# Shaping a minibinder for a GIY-YIG domain protein

A tryptophan on a strand is the most distinctive residue at this site on a GIY-YIG domain-containing protein from Bacillota. Nearby, a helical stretch of the target presents a methionine, a tyrosine and several lysines.

Target sequence: MCYTYILKCSDGTYYTGWTNDLDKRLKAHNGGKSGAKYTRNRRPVTLVYYEEFQGKQEAMKREYAIKQLTRKEKENLIKENNMQQKDSQDTERGSEQNQNL

Starting minibinder, 81 residues: QSVLELKLRVLRKFINGLALYRKGRPEEFFNFLNVFENRRSKVPKDIMKLYDEGHDILQEQDAKKTKKFLNKLRRVYKELQ

Modelled complex:
Amino acid sequence: MCYTYILKCSDGTYYTGWTNDLDKRLKAHNGGKSGAKYTRNRRPVTLVYYEEFQGKQEAMKREYAIKQLTRKEKENLIKENNMQQKDSQDTERGSEQNQNL
Amino acid sequence: QSVLELKLRVLRKFINGLALYRKGRPEEFFNFLNVFENRRSKVPKDIMKLYDEGHDILQEQDAKKTKKFLNKLRRVYKELQ
């Protein structure tokens, strides 16, 4: 499985990336020299969006598309995603497990 | 020369796709990725290492490192010819 993701940085800016291991990549962004230059100076970063794909091509394609979005468009994307996906089992806000199928 | 021909074909597609990707034309690179992943088990180890290195570098989103890697691919291609 591969992922496209958005991080919110400590200065309020967004970073978009892709990975085949989301936990490892988030850890790298928040520690050491292994993340990205952009995020190293803007720690801590938090995961605010992700999408899952079967292959690298689709994840990279989606990453490229998200990078073309304006800040407002990214914020709209993040808002919609928080209502649908989550491992954060969002248990309030009219969201139950399957509200938007 | 079947193995050598495979290496040259893969490297040429990798080089051309990545060069266009850096210029904001990503479609050929995405096509290369799709084809490569479908043939993963048939790829020689040295080419697989380059492929994996490329992904690590692209995740960093560093234009200088990406250009340097593209030049490395071009050099490897030239030396195999």

All structures and outcomes here are computed rather than measured, with changes in binding inferred from how a model rates each variant's predicted interface. Each trial mutates the running best, initially the starting binder, and is compared with it. Mutations always refer to the binder and carry forward only where stated.

## Trial 1

What do G24I and P26W do where a loop enters binder helix 2?

Result: Predicted affinity decreases sharply. The binder's Gly24 backbone hydrogen-bonds to target Tyr64, and binder Pro26 rests against that tyrosine. The variant cannot be placed reliably, perhaps because bulky residues distort this turn.

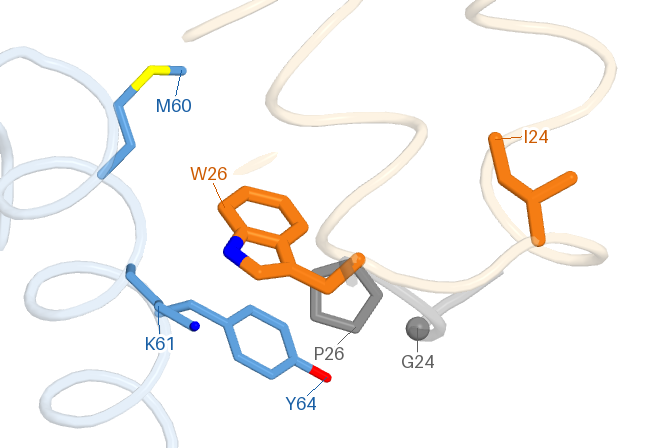
G24I and P26W beside target Met60, Lys61 and Tyr64, with old side chains gray, new ones orange and target residues blue. In every panel, a dashed line is a polar contact in that particular model; the text counts only contacts that most of the models share.

## Trial 2

How does the binder fare with N34D in helix 2 and Q61K in the loop after helix 3?

Result: The predicted loss is large. Binder Asn34 only grazes target Gln57, but binder Gln61 lies against target Tyr15 and hydrogen-bonds to Tyr15, Glu63, Lys67 and the Thr16 backbone. No dependable pose emerges. A glutamine amide both donates and accepts hydrogen bonds, whereas lysine's charged tip only donates, which may matter here.

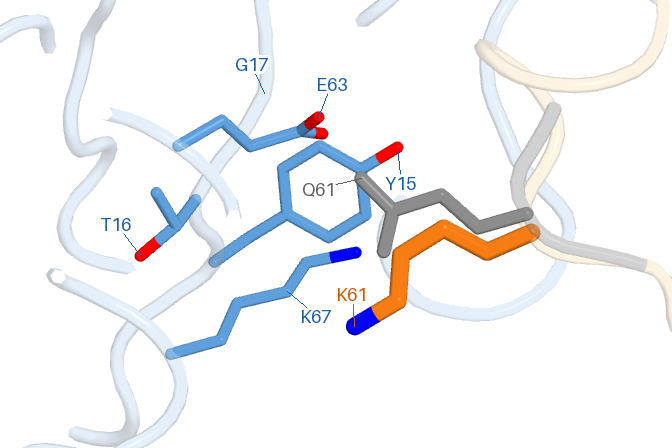
Q61K laid onto the earlier pose, with target Tyr15, Thr16, Gly17, Glu63 and Lys67.

## Trial 3

What follows from R40S in helix 2 together with Q61E?

Result: The pair is expected to hurt badly. Serine removes binder Arg40's positive charge near target Lys56, while glutamate replaces the Gln61 amide that bonds to target Glu63. The new contacts are uncertain, but repulsion between glutamates could outweigh any relief.

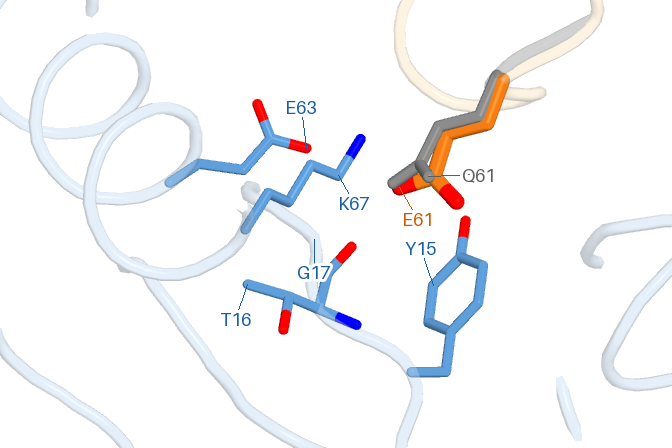
Q61E overlaid on the earlier pose, with target Tyr15, Thr16, Gly17, Glu63 and Lys67.

## Trial 4

What happens with F30D in helix 2 and Q59S in helix 3?

Result: They are predicted to destabilize the complex greatly. Binder Phe30 nestles against target Met60, Lys61 and Tyr64. Binder Gln59 leans on target Trp18, its backbone bonding to target Tyr15 and Arg25. The variant has no clear placement, plausibly because both short, polar replacements give up packing surface.

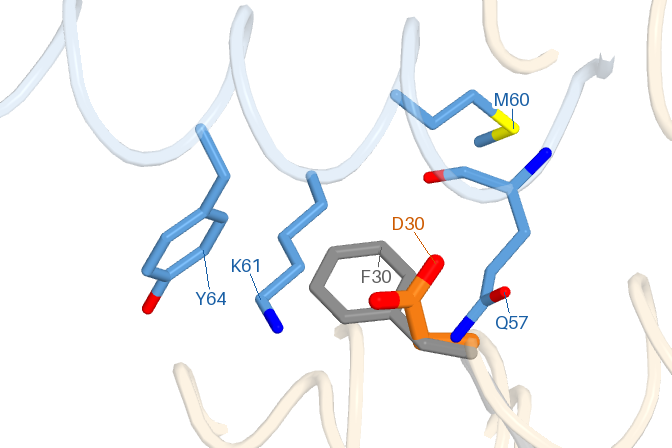
F30D laid onto the earlier pose, with target Gln57, Met60, Lys61 and Tyr64.

## Trial 5

How do F30W and L33V, about a turn apart on helix 2, affect the complex?

Result: Predicted affinity increases, and both mutations enter the running best. Binder Trp30 keeps phenylalanine's contacts with target Met60, Lys61 and Tyr64 and adds a backbone hydrogen bond to target Gln57. Binder Val33, like leucine, touches target Gln57 and Met60. Elsewhere, binder Glu37 gains packing against target Lys56, and binder Tyr21 leaves target Tyr64. A larger ring and a smaller neighbor may fit well together, but their effects cannot be separated.

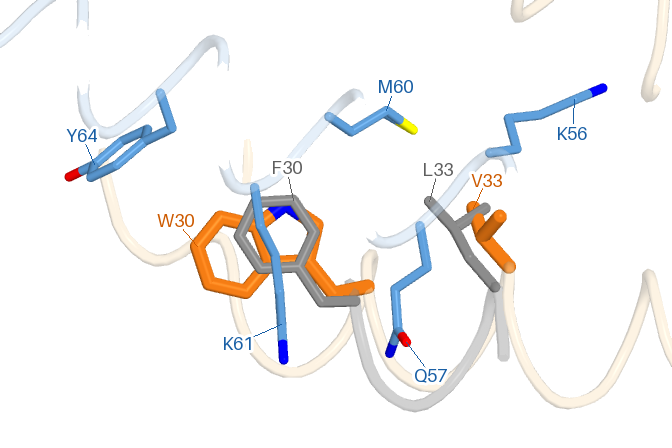
F30W and L33V with target Lys56, Gln57, Met60, Lys61 and Tyr64.

## Trial 6

What is the effect of N31Q in helix 2 with Q59T?

Result: The combination is predicted to be very damaging. Binder Asn31 merely brushes target Gln57, whereas binder Gln59 engages target Tyr15, Trp18 and Arg25. The variant's pose is unresolved. Threonine is short, branched and less suited to helices, so it may fail to maintain those contacts.

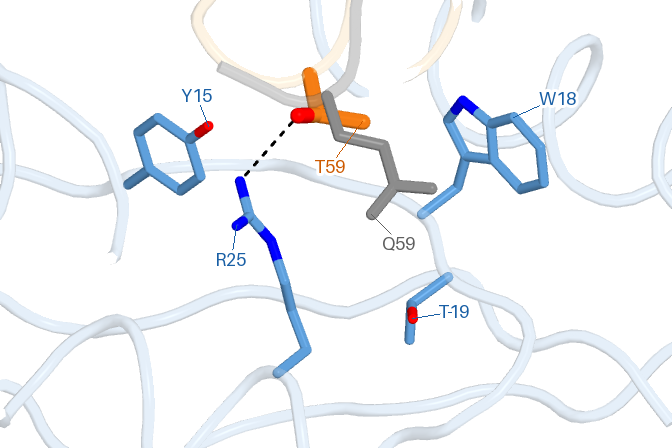
Q59T with target Tyr15, Trp18, Thr19 and Arg25.

## Trial 7

What if W30M and Q59W move the tryptophan from helix 2 to helix 3?

Result: A large predicted loss follows, with no trustworthy pose. Methionine replaces the ring lying against target Met60, Lys61 and Tyr64, while tryptophan replaces the slender glutamine beside target Trp18. Lost packing, new crowding or both could be responsible.

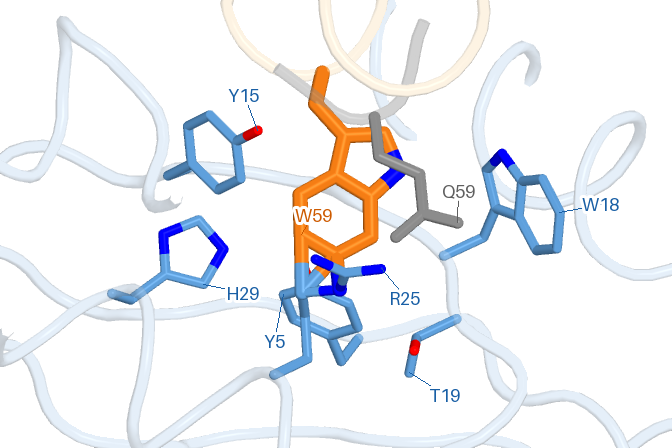
Q59W with target Tyr5, Tyr15, Trp18, Thr19, Arg25 and His29.

## Trial 8

What does D56E in helix 3 do alone?

Result: It is expected to help, and it joins the running best. Neither Asp56 nor Glu56 of the binder contacts the target steadily, and binder Glu37 loses its packing against target Lys56, so contacts do not explain the gain. Glutamate's greater preference for helices is one possible cause.

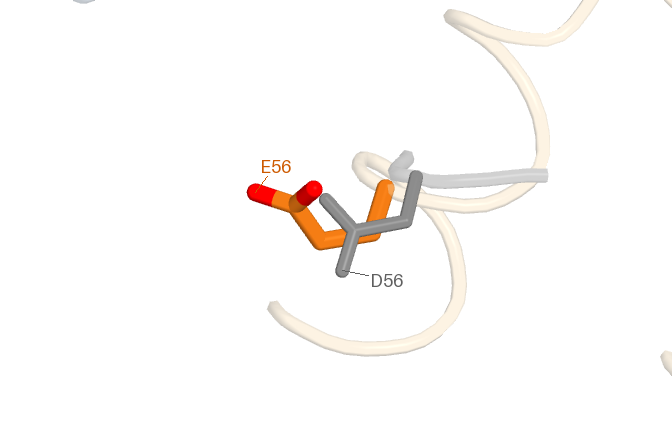
D56E, with no target residue close enough to draw.

## Trial 9

How does the running best respond to N34L and Q61H?

Result: Its predicted affinity decreases steeply. Binder Asn34 now sits against target Gln57, and binder Gln61 retains its bonds to target Tyr15, Thr16, Glu63 and Lys67. Replacing both amides leaves the binding arrangement uncertain, and either change could contribute.

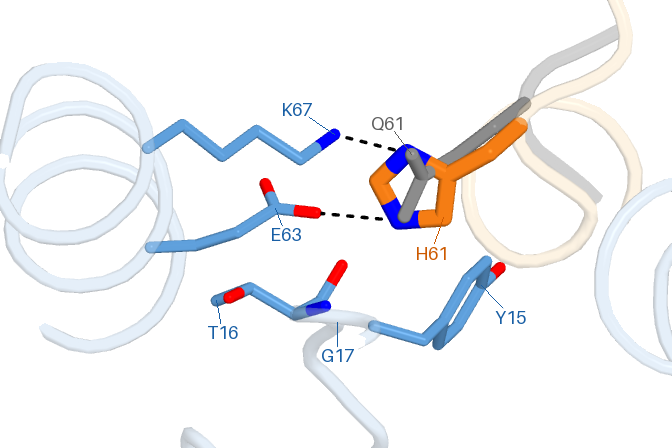
Q61H with target Tyr15, Thr16, Gly17, Glu63 and Lys67.

## Trial 10

What comes of adding aromatic rings through V33Y in helix 2 and D52F in helix 3?

Result: They are predicted to destabilize the complex severely. Binder Val33 fits against target Gln57 and Met60, while binder Asp52 hardly reaches target Lys56. No reliable new contacts can be read, but tyrosine may be too large for a space that accommodates valine or leucine.

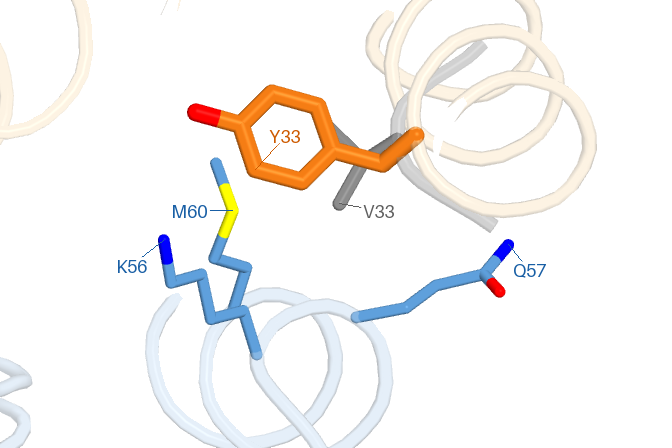
V33Y with target Lys56, Gln57 and Met60.

## Trial 11

How do H55Q and Q59F on helix 3 fare?

Result: Together they bring a heavy predicted loss. Binder His55 lies among target Trp18, Lys56 and Met60. Binder Gln59, besides its earlier contacts, now touches and hydrogen-bonds to target Thr19. The variant finds no convincing pose. Phenylalanine's side chain cannot make that bond, and glutamine at 55 may be too polar for its surroundings.

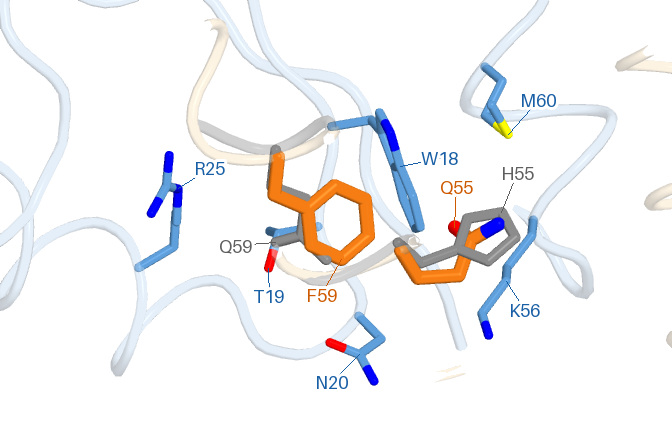
H55Q and Q59F laid onto the earlier pose, with target Trp18, Thr19, Asn20, Arg25, Lys56 and Met60.

## Trial 12

What happens when F29A in helix 2 accompanies E60K in helix 3?

Result: This is expected to hurt considerably. Binder Phe29 meets target Met60, and binder Glu60 skims target Tyr15, Arg25, Gly35 and Ala36. Although the new placement is unclear, alanine probably sacrifices hydrophobic contact, and lysine may repel target Arg25.

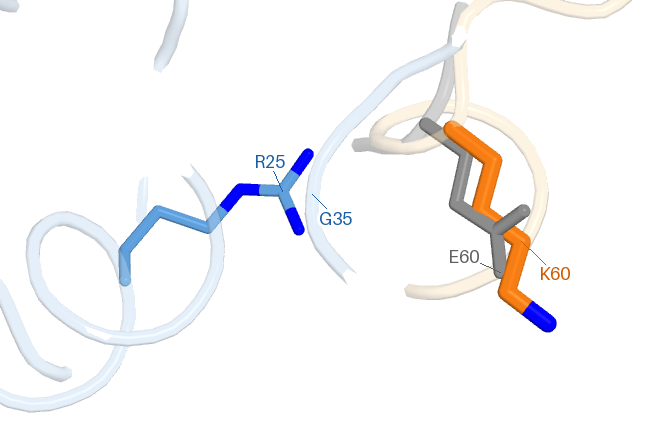
E60K overlaid on the earlier pose, with target Arg25 and Gly35.

## Trial 13

How do N34D and Q61K behave now that the binder carries Trp30, Val33 and Glu56?

Result: As in trial 2, they are predicted to be highly damaging. They replace the asparagine against target Gln57 and the glutamine linking target Tyr15, Thr16, Glu63 and Lys67. Again no firm pose appears, so the intervening gains apparently cannot compensate.

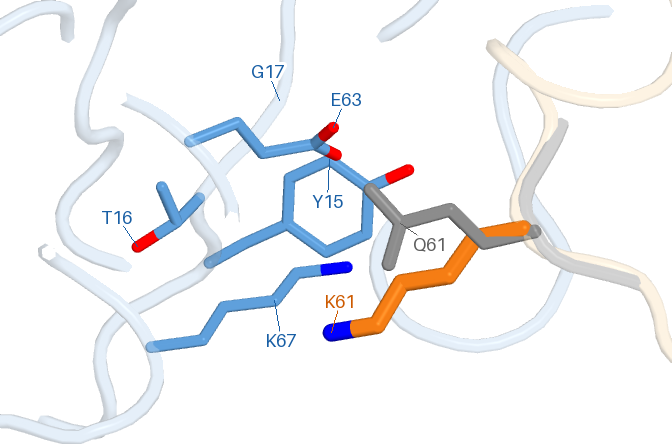
Q61K laid onto the earlier pose, beside target Tyr15, Thr16, Gly17, Glu63 and Lys67.

## Trial 14

What if Q61K is paired with W30F?

Result: Predicted affinity decreases greatly. Binder Trp30, here contacting target Gln57, Lys61 and Tyr64, reverts to the starting residue, and the variant cannot be positioned with confidence. Since phenylalanine supports a defined interface in the starting design, losing binder Gln61's hydrogen bonds is the likelier cause.

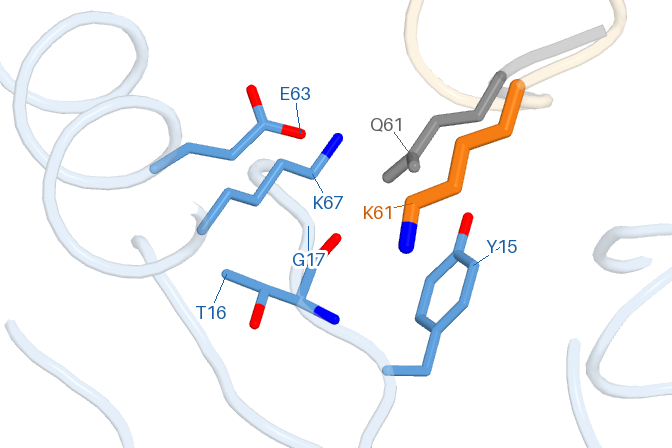
Q61K superposed on the earlier pose, with target Tyr15, Thr16, Gly17, Glu63 and Lys67.

## Trial 15

What follows from R39Q in helix 2 and H55M in helix 3?

Result: They are predicted to stabilize the complex greatly, and the variant becomes the running best. Binder position 39 has no steady target contact before or after. Binder Met55 touches target Trp18, Lys56 and Met60, just as histidine does. A flexible, nonpolar chain may fill that space better, but the unchanged partners do not settle this, and R39Q may contribute.

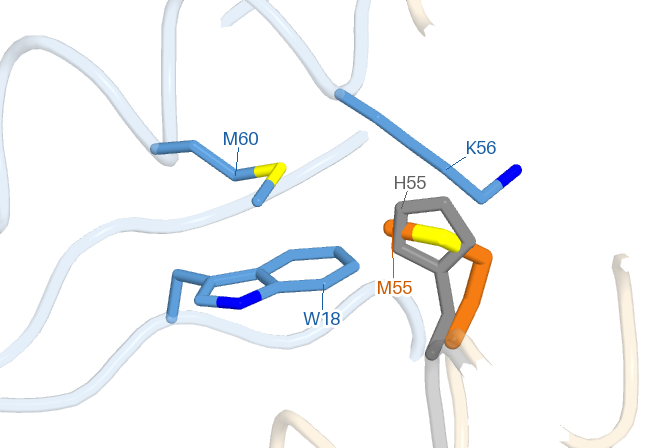
H55M with target Trp18, Lys56 and Met60.

## Trial 16

What do E28P in helix 2 and Q61K do to this running best?

Result: They are expected to hurt. Binder position 28 lacks steady target contact either way. Binder Lys61 stays against target Tyr15 and forms a salt bridge with target Glu63, but loses glutamine's hydrogen-bond network and sits near the like charge of target Lys67. Binder Met55 also loses contact with target Met60. The salt bridge seems insufficient compensation, though proline could also disturb the helix.

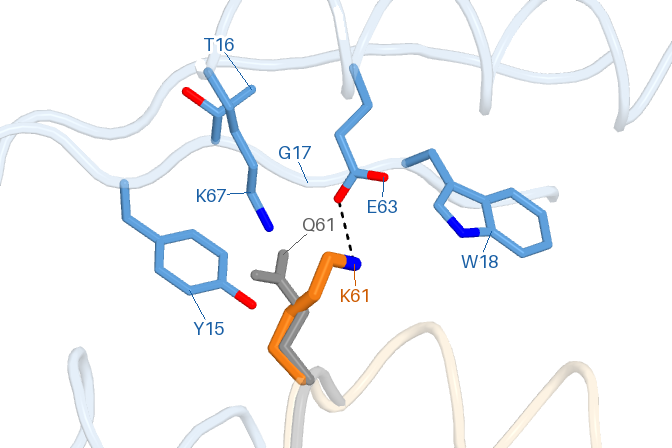
Q61K with target Tyr15, Thr16, Gly17, Trp18, Glu63 and Lys67.

## Trial 17

What does Q61H do alone?

Result: Predicted affinity decreases. Binder His61 preserves the packing against target Tyr15 and the hydrogen bonds to Tyr15, Glu63 and Lys67, but misses the target's Thr16 backbone. This isolates a preference for glutamine, possibly because its flexible amide reaches a partner that the rigid ring does not.

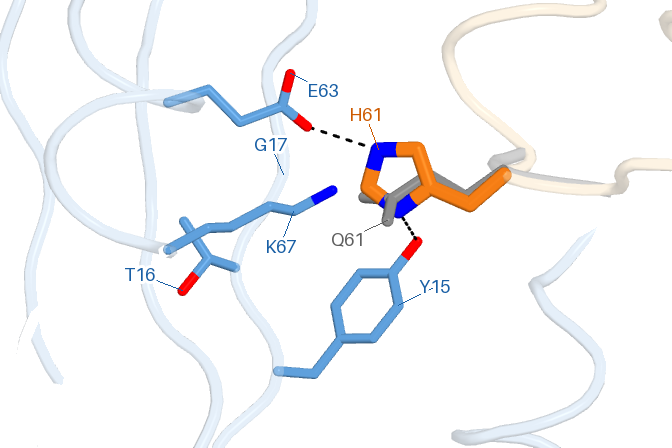
Q61H beside target Tyr15, Thr16, Gly17, Glu63 and Lys67.

## Trial 18

How do E56R and E60N on helix 3 affect the complex?

Result: They are predicted to destabilize it. Binder Glu56 by now brushes target Asn20 and Lys24, whereas arginine makes no lasting contact. Binder Asn60 turns a glancing contact with target Arg25 into a hydrogen bond.

Elsewhere, binder Gln59 gains a bond to the target's Trp18 backbone but loses its packing against Trp18 and its bond to Thr19. Binder Tyr21 shifts from target Met60 to Tyr64, which also bonds to the binder's Gly24 backbone. This rearrangement, or reduced negative charge near target Lys24 and Arg25, may outweigh the new bonds.

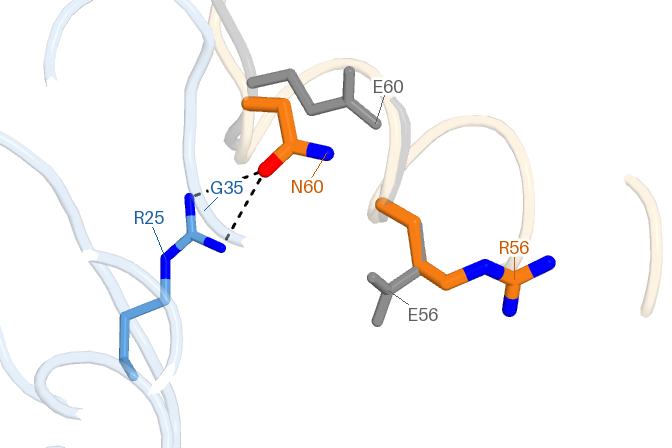
E56R and E60N, with the old binder laid onto the new pose, beside target Arg25 and Gly35.

## Trial 19

How do W30F and Q61K fare with Gln39 and Met55 in the binder?

Result: The pair gives a predicted loss, milder than in trial 14. Binder Phe30 keeps tryptophan's contacts and adds target Met60. Binder Lys61 retains the target Tyr15 packing and Thr16 backbone bond and forms a salt bridge with target Glu63. However, it loses the hydrogen bonds to target Tyr15 and Lys67 and brings positive charge near the latter. Reaching Thr16 thus seems insufficient by itself, although W30F may share the responsibility.

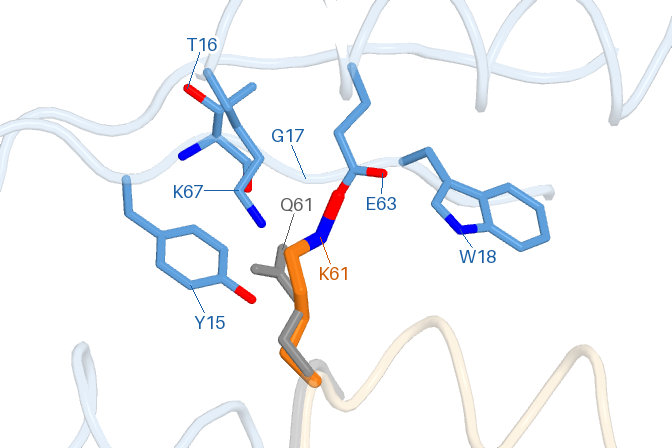
Q61K beside target Tyr15, Thr16, Gly17, Trp18, Glu63 and Lys67.

## The overall best design

The best design comes from trial 15. It carries F30W, L33V, R39Q, H55M and D56E, for a large predicted gain over the start.

Final sequence: QSVLELKLRVLRKFINGLALYRKGRPEEFWNFVNVFENQRSKVPKDIMKLYDEGMEILQEQDAKKTKKFLNKLRRVYKELQ

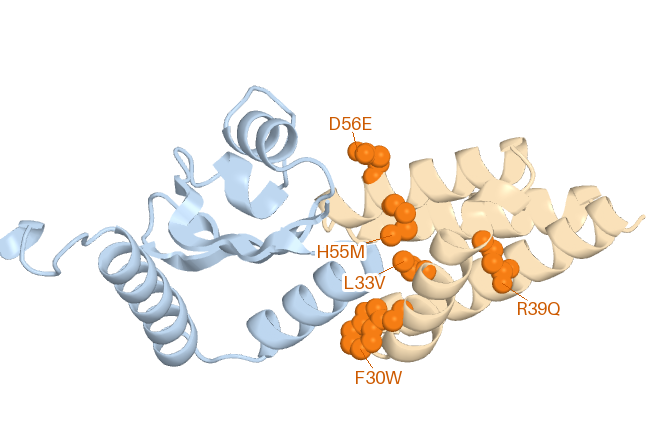
The final complex, with the target pale blue, the binder pale orange and side chains that differ from the start as orange spheres.

## What this target wants from a binder

The predictions favor nonpolar packing around target Met60 and Tyr64, supplied by binder Tyr21, Pro26, Phe29, Trp30 and Val33. A large aromatic at 30 with a compact aliphatic at 33 is the preferred combination among those tried. Alongside them, binder Asn34 meets target Gln57, and the acidic binder Glu37 pairs with target Lys56. Flexible, nonpolar methionine is favored at binder position 55, among target Trp18, Lys56 and Met60, although it is tested only together with R39Q.

Near the target's strand, the predictions favor glutamines. Binder Gln59 lies against target Trp18 and hydrogen-bonds to Thr19, Asn20 and Arg25, while binder Gln61 links target Tyr15, Thr16, Glu63 and Lys67. The evidence is firmer at 61, since every replacement at 59 comes with another mutation. At the interface's edge, glutamate is preferred to aspartate at binder position 56.

The predictions disfavor histidine or a charged residue at binder position 61. More tentatively, because the mutations come in pairs, they argue against bulky residues at 24, 26 and 33, removing the rings at 29 and 30, replacing Gln59, and stripping negative charge from 56 and 60.